# Shaping a nanobody against a Lacimicrobium DP-EP family protein

This site asks a binder to fit mixed chemistry: proline-rich loops lie beside strands bearing nonpolar, acidic and basic side chains. A partner has to cover nonpolar surface while accommodating charges and backbone polar groups. The target is a DP-EP family protein from Lacimicrobium, possibly a single domain of it, and the binder is a 122-residue nanobody. All structures and binding effects described here are computed rather than measured.

Target sequence: MTDTPQIEFKVTVDISVTPPVFTIYNQQGHIDNNPINVTENNTRIIYRLKDNNDGLKFIAPEVSDDPHGDITPSISEDGQTLTITDSDADNETICVRLVVIQANSPDTHYVSQDPQIRNRPPA

Starting nanobody: QVQLQESGGGSVQAGGSLKLSCAASGRTSSISAMGWFRQAPGQDREFVATINRAGWPSYADSVKGRFTISRDNAKNTGYLQMNSLKPEDTAVYYCAAFARVPDIGHILSAYWGQGTQVTVSS

Modelled complex:
Amino acid sequence: MTDTPQIEFKVTVDISVTPPVFTIYNQQGHIDNNPINVTENNTRIIYRLKDNNDGLKFIAPEVSDDPHGDITPSISEDGQTLTITDSDADNETICVRLVVIQANSPDTHYVSQDPQIRNRPPA
Amino acid sequence: QVQLQESGGGSVQAGGSLKLSCAASGRTSSISAMGWFRQAPGQDREFVATINRAGWPSYADSVKGRFTISRDNAKNTGYLQMNSLKPEDTAVYYCAAFARVPDIGHILSAYWGQGTQVTVSS
């Protein structure tokens, strides 16, 4: 895993408003809503919840425009970390939406804006 | 709207297996993910497993290695294979379908099944 390309983000989710507000922070702590550019196979994209006072947990994200099934998620035991592995760097934009729930409120499902993952083969 | 019909619940001895099914009907082309949750008496409903349209599974740690979620997109049906069952797995299991309506924005319309009882005796 340490040899695998990684891109890490922190996520806050404000469920006090409708629609909910997902904010994505890069490793420098800046808000980063740009498409994620993936150029290497098996790139790991890591989302970690922060400032989570609402008992939120990740569940399986929503994906579209991934006809070859290149995206593989893994969710940590505590539900606070979502890891997305992009197994094949093809030349398509894959739309991934983060999904969180409150563990004790099964009727409440919160879906993010599309944090696009764009696969680009090496030039 | 989406309608869900669950099947496969029942009683089994510890160490046994059950396979739950959840058949979706209605506007099934809008279903982006299916999942399973469970609720034991006096407890909150807890996440068990989810699977998206691309076959992307995720599991609660309490069931990882014992349960396998799958789906057949052509039949709009989700499955939960439950192996090595323990008395602690006794609960009502609920199927969920998360459907996106494009003009609603960031909240999916969550559709729930009626729940099916799974009872694991020692």

Numbering runs sequentially along each chain, not by an antibody scheme. Every edit is in the binder, and each mutant is built from the best design so far and compared with it.

## 1. G105N and A110D

Both positions lie in CDR3. G105 grazes target R97, and A110 has no stable contact.

For this mutant, the interface is predicted to bind worse. No reliable pose emerges, so contacts cannot tell us which edit is responsible. The starting design stays.

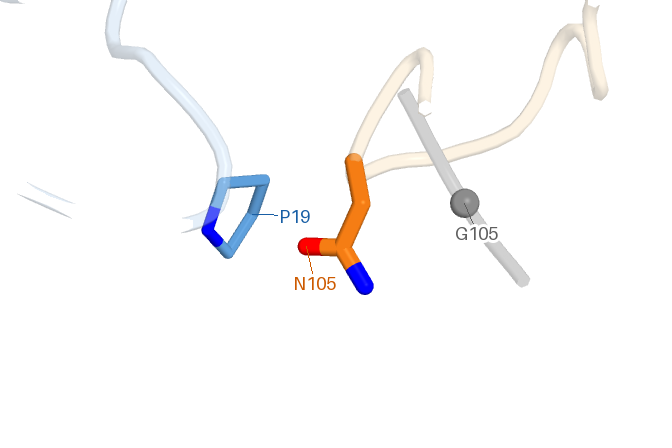
G105N near target P19, overlaid on the earlier design's pose, with the old side chain gray, the new one orange and target residues blue. In every panel, a dashed line is a polar contact in that particular model; a bond that most other predictions lack is treated as absent in the text.

## 2. N52W and F98M

In CDR2, N52 hydrogen-bonds to the backbone of target P61. In CDR3, F98 rests against target H109.

Per the model, the pair probably leaves affinity about the same. The mutant's placement is uncertain, however, so this is weak evidence that either contact is dispensable. Neither edit is kept.

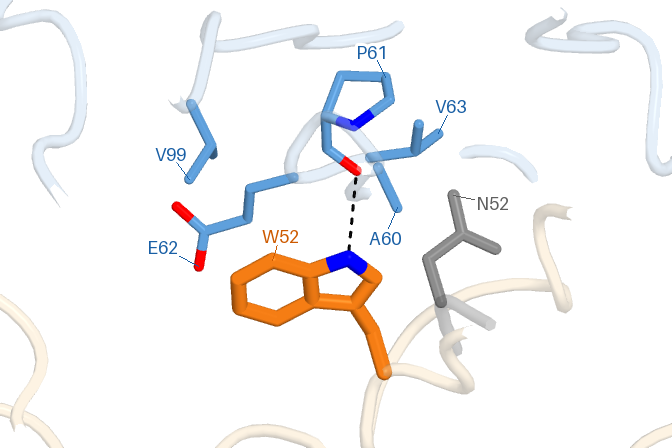
N52W with target A60, P61, E62, V63 and V99.

## 3. A54G

This edit removes a CDR2 methyl group that only brushes target V63.

A54G is a predicted gain for binding and is carried forward. G54 makes no lasting contact, and nearby binder W56 loses its packing against target P61, V63 and I71. The contacts do not explain the gain, though glycine may let the loop adopt a more comfortable shape.

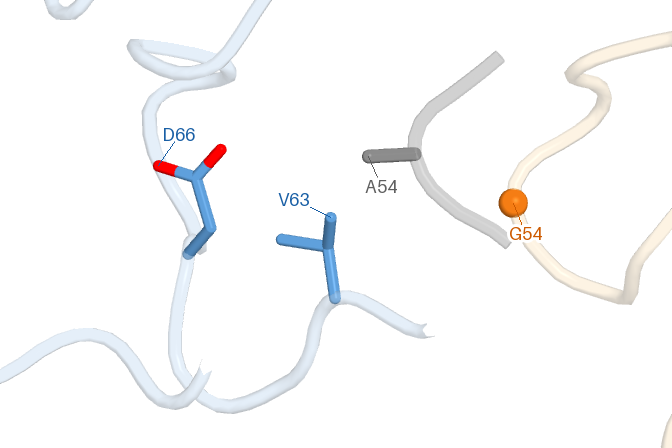
A54G beside target V63 and D66.

## 4. H106W and S109N

H106, in CDR3, lies against target P19, P20 and Q113. It pairs backbone to backbone with target V111 and also hydrogen-bonds to the main chain of V111 and S112. Binder S109 skims target D107.

The mutant is predicted to be far looser than the best design so far and is dropped. It has no dependable pose. Tryptophan may fit poorly where histidine sat, but S109N could also contribute.

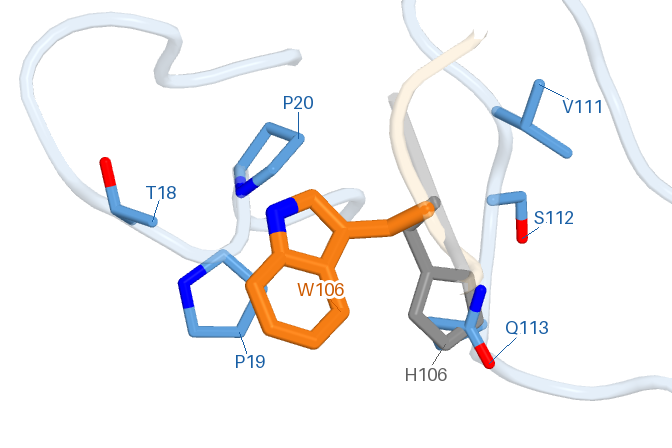
H106W among target T18, P19, P20, V111, S112 and Q113.

## 5. D103G and H106N

D103, also in CDR3, has no persistent contact. H106 still sits against target P19, P20 and Q113, bonding to the backbone of V111 and S112.

With both edits present, the binder's hold is expected to tighten, and both are kept. N106 retains the backbone pairing with target V111, packs against that residue and hydrogen-bonds to the S112 backbone. G103 makes no steady contact. A smaller polar group at 106 or a freer loop at 103 could account for the gain.

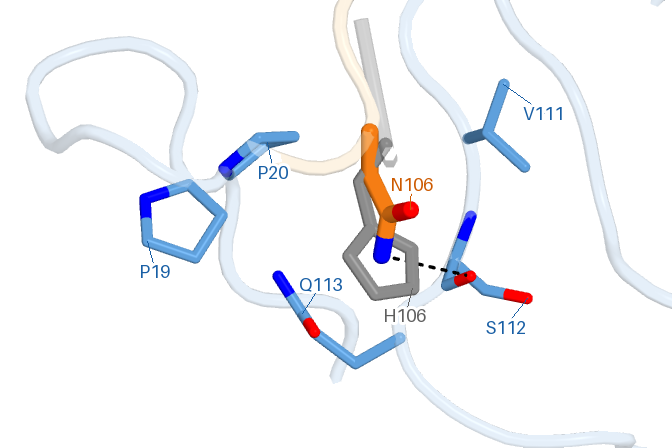
H106N with target P19, P20, V111, S112 and Q113.

## 6. A99M and I107V

In CDR3, A99 has no regular contact with the target, while I107 leans on target P20.

We'd expect this mutant to bind more strongly than the best design so far, which it replaces. V107 packs against target Y110 as well as P20, and M99 forms no stable contact. The shorter branched side chain may settle differently, or methionine may support the loop from within; the edits are not tested apart.

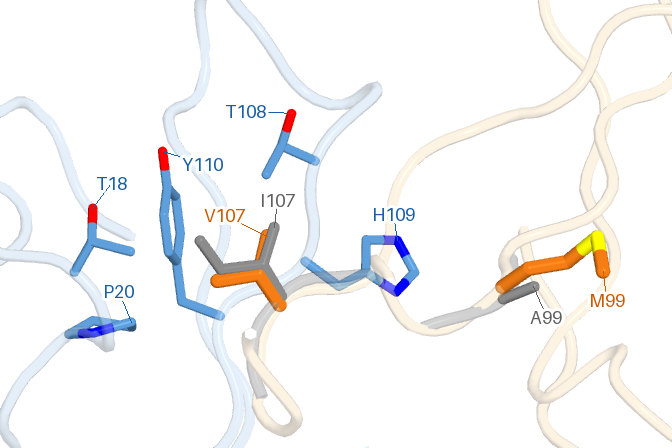
I107V and A99M, shown with target T18, P20, T108, H109 and Y110.

## 7. N106E

Binder N106 now packs against target P20 and V111 and pairs with the V111 backbone.

The modelled interface binds better, and the edit is carried forward. E106 keeps those contacts and extends its packing to target P19 and Q113. No salt bridge appears, so the likely benefit is reach: glutamate's extra methylene can lie along nonpolar surface while its tip stays polar.

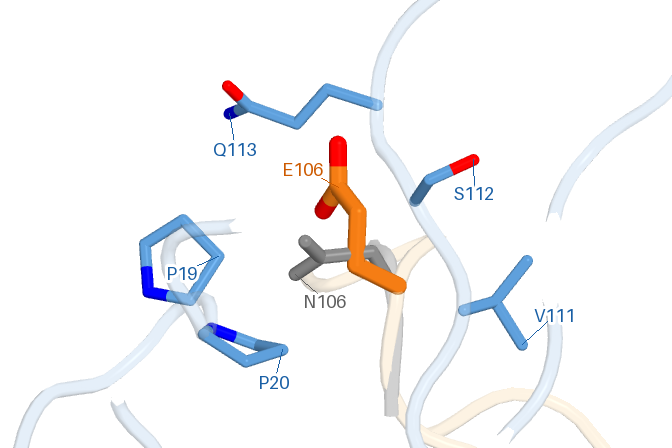
N106E against target P19, P20, V111, S112 and Q113.

## 8. R100I and S109N

R100, in CDR3, forms a salt bridge with target E62. Binder S109 makes only glancing contact with target D107.

Per the model, these edits probably lower affinity sharply, and they are discarded. The complex cannot be placed with confidence. Isoleucine cannot pair with E62's charge, which is a plausible cause, but S109N is also present in mutant 4 and may share the blame.

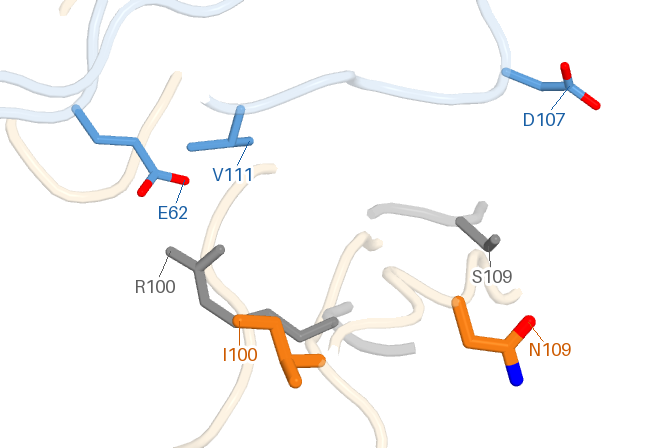
R100I and S109N overlaid on the earlier design's pose, with target E62, D107 and V111.

## 9. E106W and L108S

Binder E106 covers target P19, P20, V111 and Q113. Its CDR3 neighbor L108 packs on target H109 and V111 and pairs with the H109 backbone.

The pair is a large predicted loss for binding and is not kept. Both backbone pairings survive. W106 trades target P20 for R97, while S108 loses leucine's packing altogether. Backbone bonds apparently do not suffice without well-fitting side chains, though either edit could dominate.

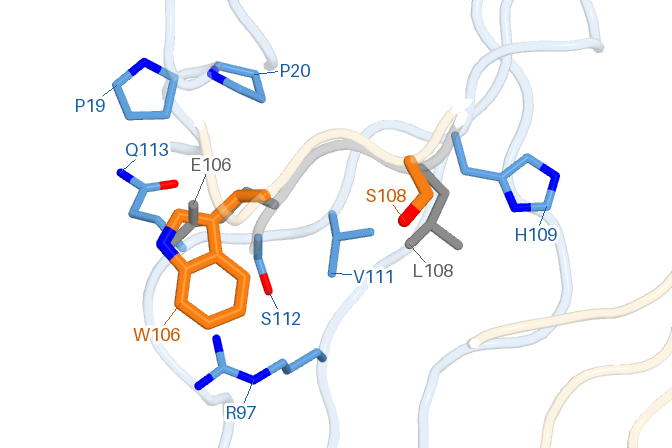
E106W and L108S with target P19, P20, R97, H109, V111, S112 and Q113.

## 10. L108A and S109T

Binder L108 again starts against target H109 and V111, with binder S109 just reaching target D107.

The computed outcome is a much looser binder, so the best design so far stands. A108 keeps the backbone bond to target H109 but loses the packing. Binder T109 now touches target T108, and binder W56 regains target I71, without rescuing the design. Together with mutant 9, this suggests that position 108 needs nonpolar bulk.

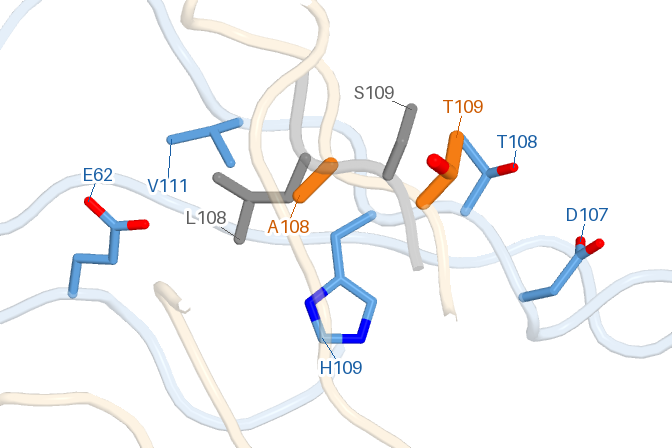
L108A and S109T near target E62, D107, T108, H109 and V111.

## 11. G105D and V107I

Binder G105 lightly touches target V111. Binder V107, here returned to isoleucine, by now only grazes target P20, T108 and H109.

With these edits, the predicted hold tightens, and both are carried forward. D105 forms a salt bridge with target R97, and I107 packs on P20. Binder R100 also ends up near R97, a like-charge approach that the aspartate may offset. The neutral asparagine of mutant 1 could not supply that charge, although neither mutant isolates position 105.

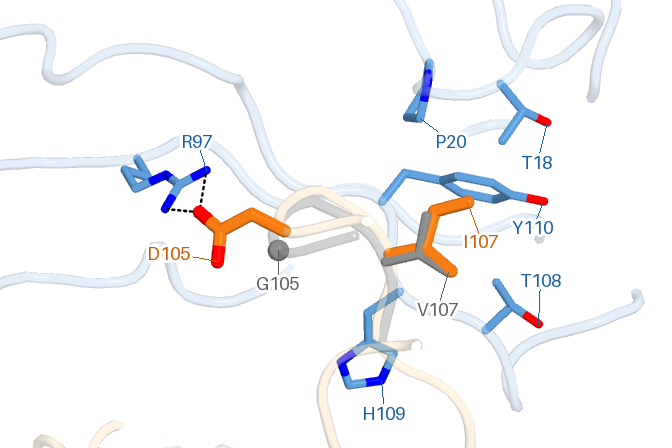
V107I and G105D with target T18, P20, R97, T108, H109 and Y110.

## 12. F98L and R100S

Binder F98 rests on target D107 and H109. Binder R100 pairs with target E62 while lying close to R97.

We'd expect far weaker binding than the best design so far, and the edits are rejected. No trustworthy pose is found. As in mutant 8, losing the E62 salt bridge probably matters, seemingly more than any relief from repulsion, but losing the aromatic ring may also hurt.

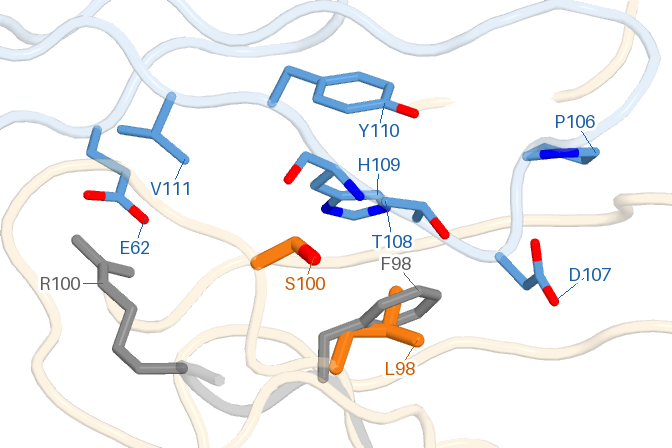
R100S and F98L overlaid on the earlier design's pose, with target E62 and P106 through V111.

## 13. W56I and E106V

W56, in CDR2, lies on target T72 and P73. Binder E106 packs on target P19, P20 and V111 and pairs with the V111 backbone.

This interface is predicted to bind much worse, so neither edit stays. I56 keeps target P73 but swaps T72 for A60. V106 retains the backbone pairing but exchanges P19 for Q113, and binder I104 comes away from target T18 and P19. The smaller side chains may cover these surfaces less well.

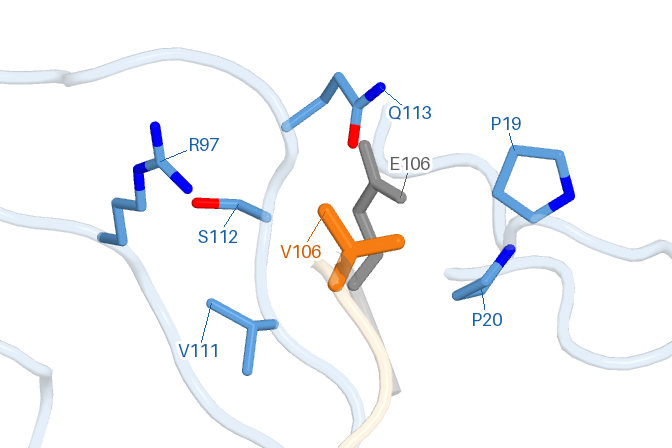
E106V with target P19, P20, R97, V111, S112 and Q113.

## 14. I107V and L108D

Binder I107 sits on target P20. Binder L108 covers target H109 and V111 and bonds to the H109 backbone.

Per the model, affinity probably falls steeply, and the mutant is set aside. Its pose is unresolved. Valine at 107 appears in earlier improved designs, so suspicion falls on L108D, which puts a charge where leucine covered a largely nonpolar patch.

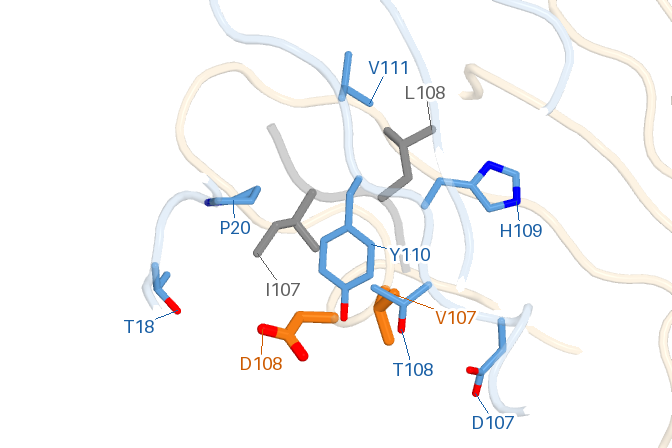
L108D and I107V overlaid on the earlier design's pose, with target T18, P20 and D107 through V111.

## 15. S58P and E106D

In CDR2, S58 touches target I59 and hydrogen-bonds to the A60 backbone. Binder E106 still spans target P19, P20 and V111.

The pair is a large computed loss for binding and is dropped. No convincing pose results. Proline lacks both serine's hydroxyl and its backbone NH, while aspartate keeps glutamate's charge but shortens its reach. Either could be the cause.

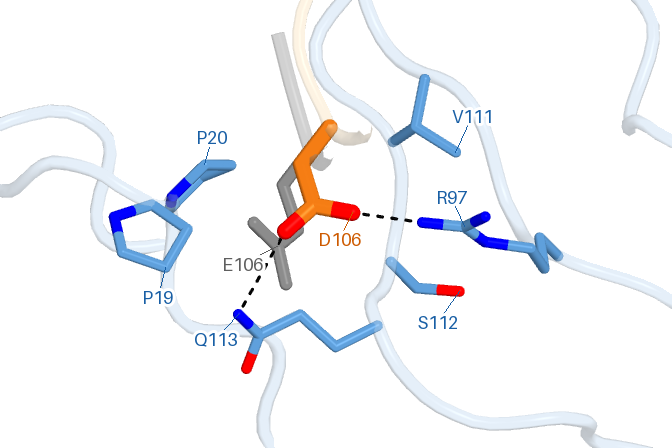
E106D with target P19, P20, R97, V111, S112 and Q113.

## What the target wants

The best design overall is mutant 11, which differs from the start by A54G, A99M, D103G, G105D and H106E. It has a confidently modelled interface and is predicted to bind far better than the start.

Final nanobody: QVQLQESGGGSVQAGGSLKLSCAASGRTSSISAMGWFRQAPGQDREFVATINRGGWPSYADSVKGRFTISRDNAKNTGYLQMNSLKPEDTAVYYCAAFMRVPGIDEILSAYWGQGTQVTVSS

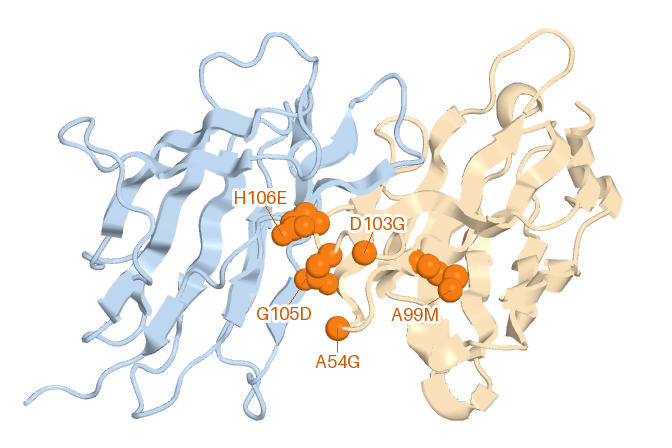
The final complex, with the target pale blue, the binder pale orange and side chains that differ from the start as orange spheres.

The predictions favor a CDR3 that lies along the target's strand, with binder positions 106, 108 and 110 bonding backbone to backbone with target V111, H109 and D107. They favor glutamate at 106 to reach across target P19 and P20, a branched nonpolar residue at 107, and leucine at 108. Complementary charges complete the fit: binder R100 for target E62, and binder D105 for target R97.

Around this core, binder F98 and framework F37, F47 and W112 pack against the target's P106 to H109 stretch. In CDR2, polar N52 and S58 bond to target backbone, W56 covers target T72 and P73, and glycine is favored over alanine at 54.

The predictions argue against small or charged residues at binder position 108 and against giving up arginine at 100. Tryptophan, valine or aspartate at 106, asparagine at 109 and proline at 58 also warrant caution. All these warnings rest on paired edits, so those seen repeatedly deserve the most weight.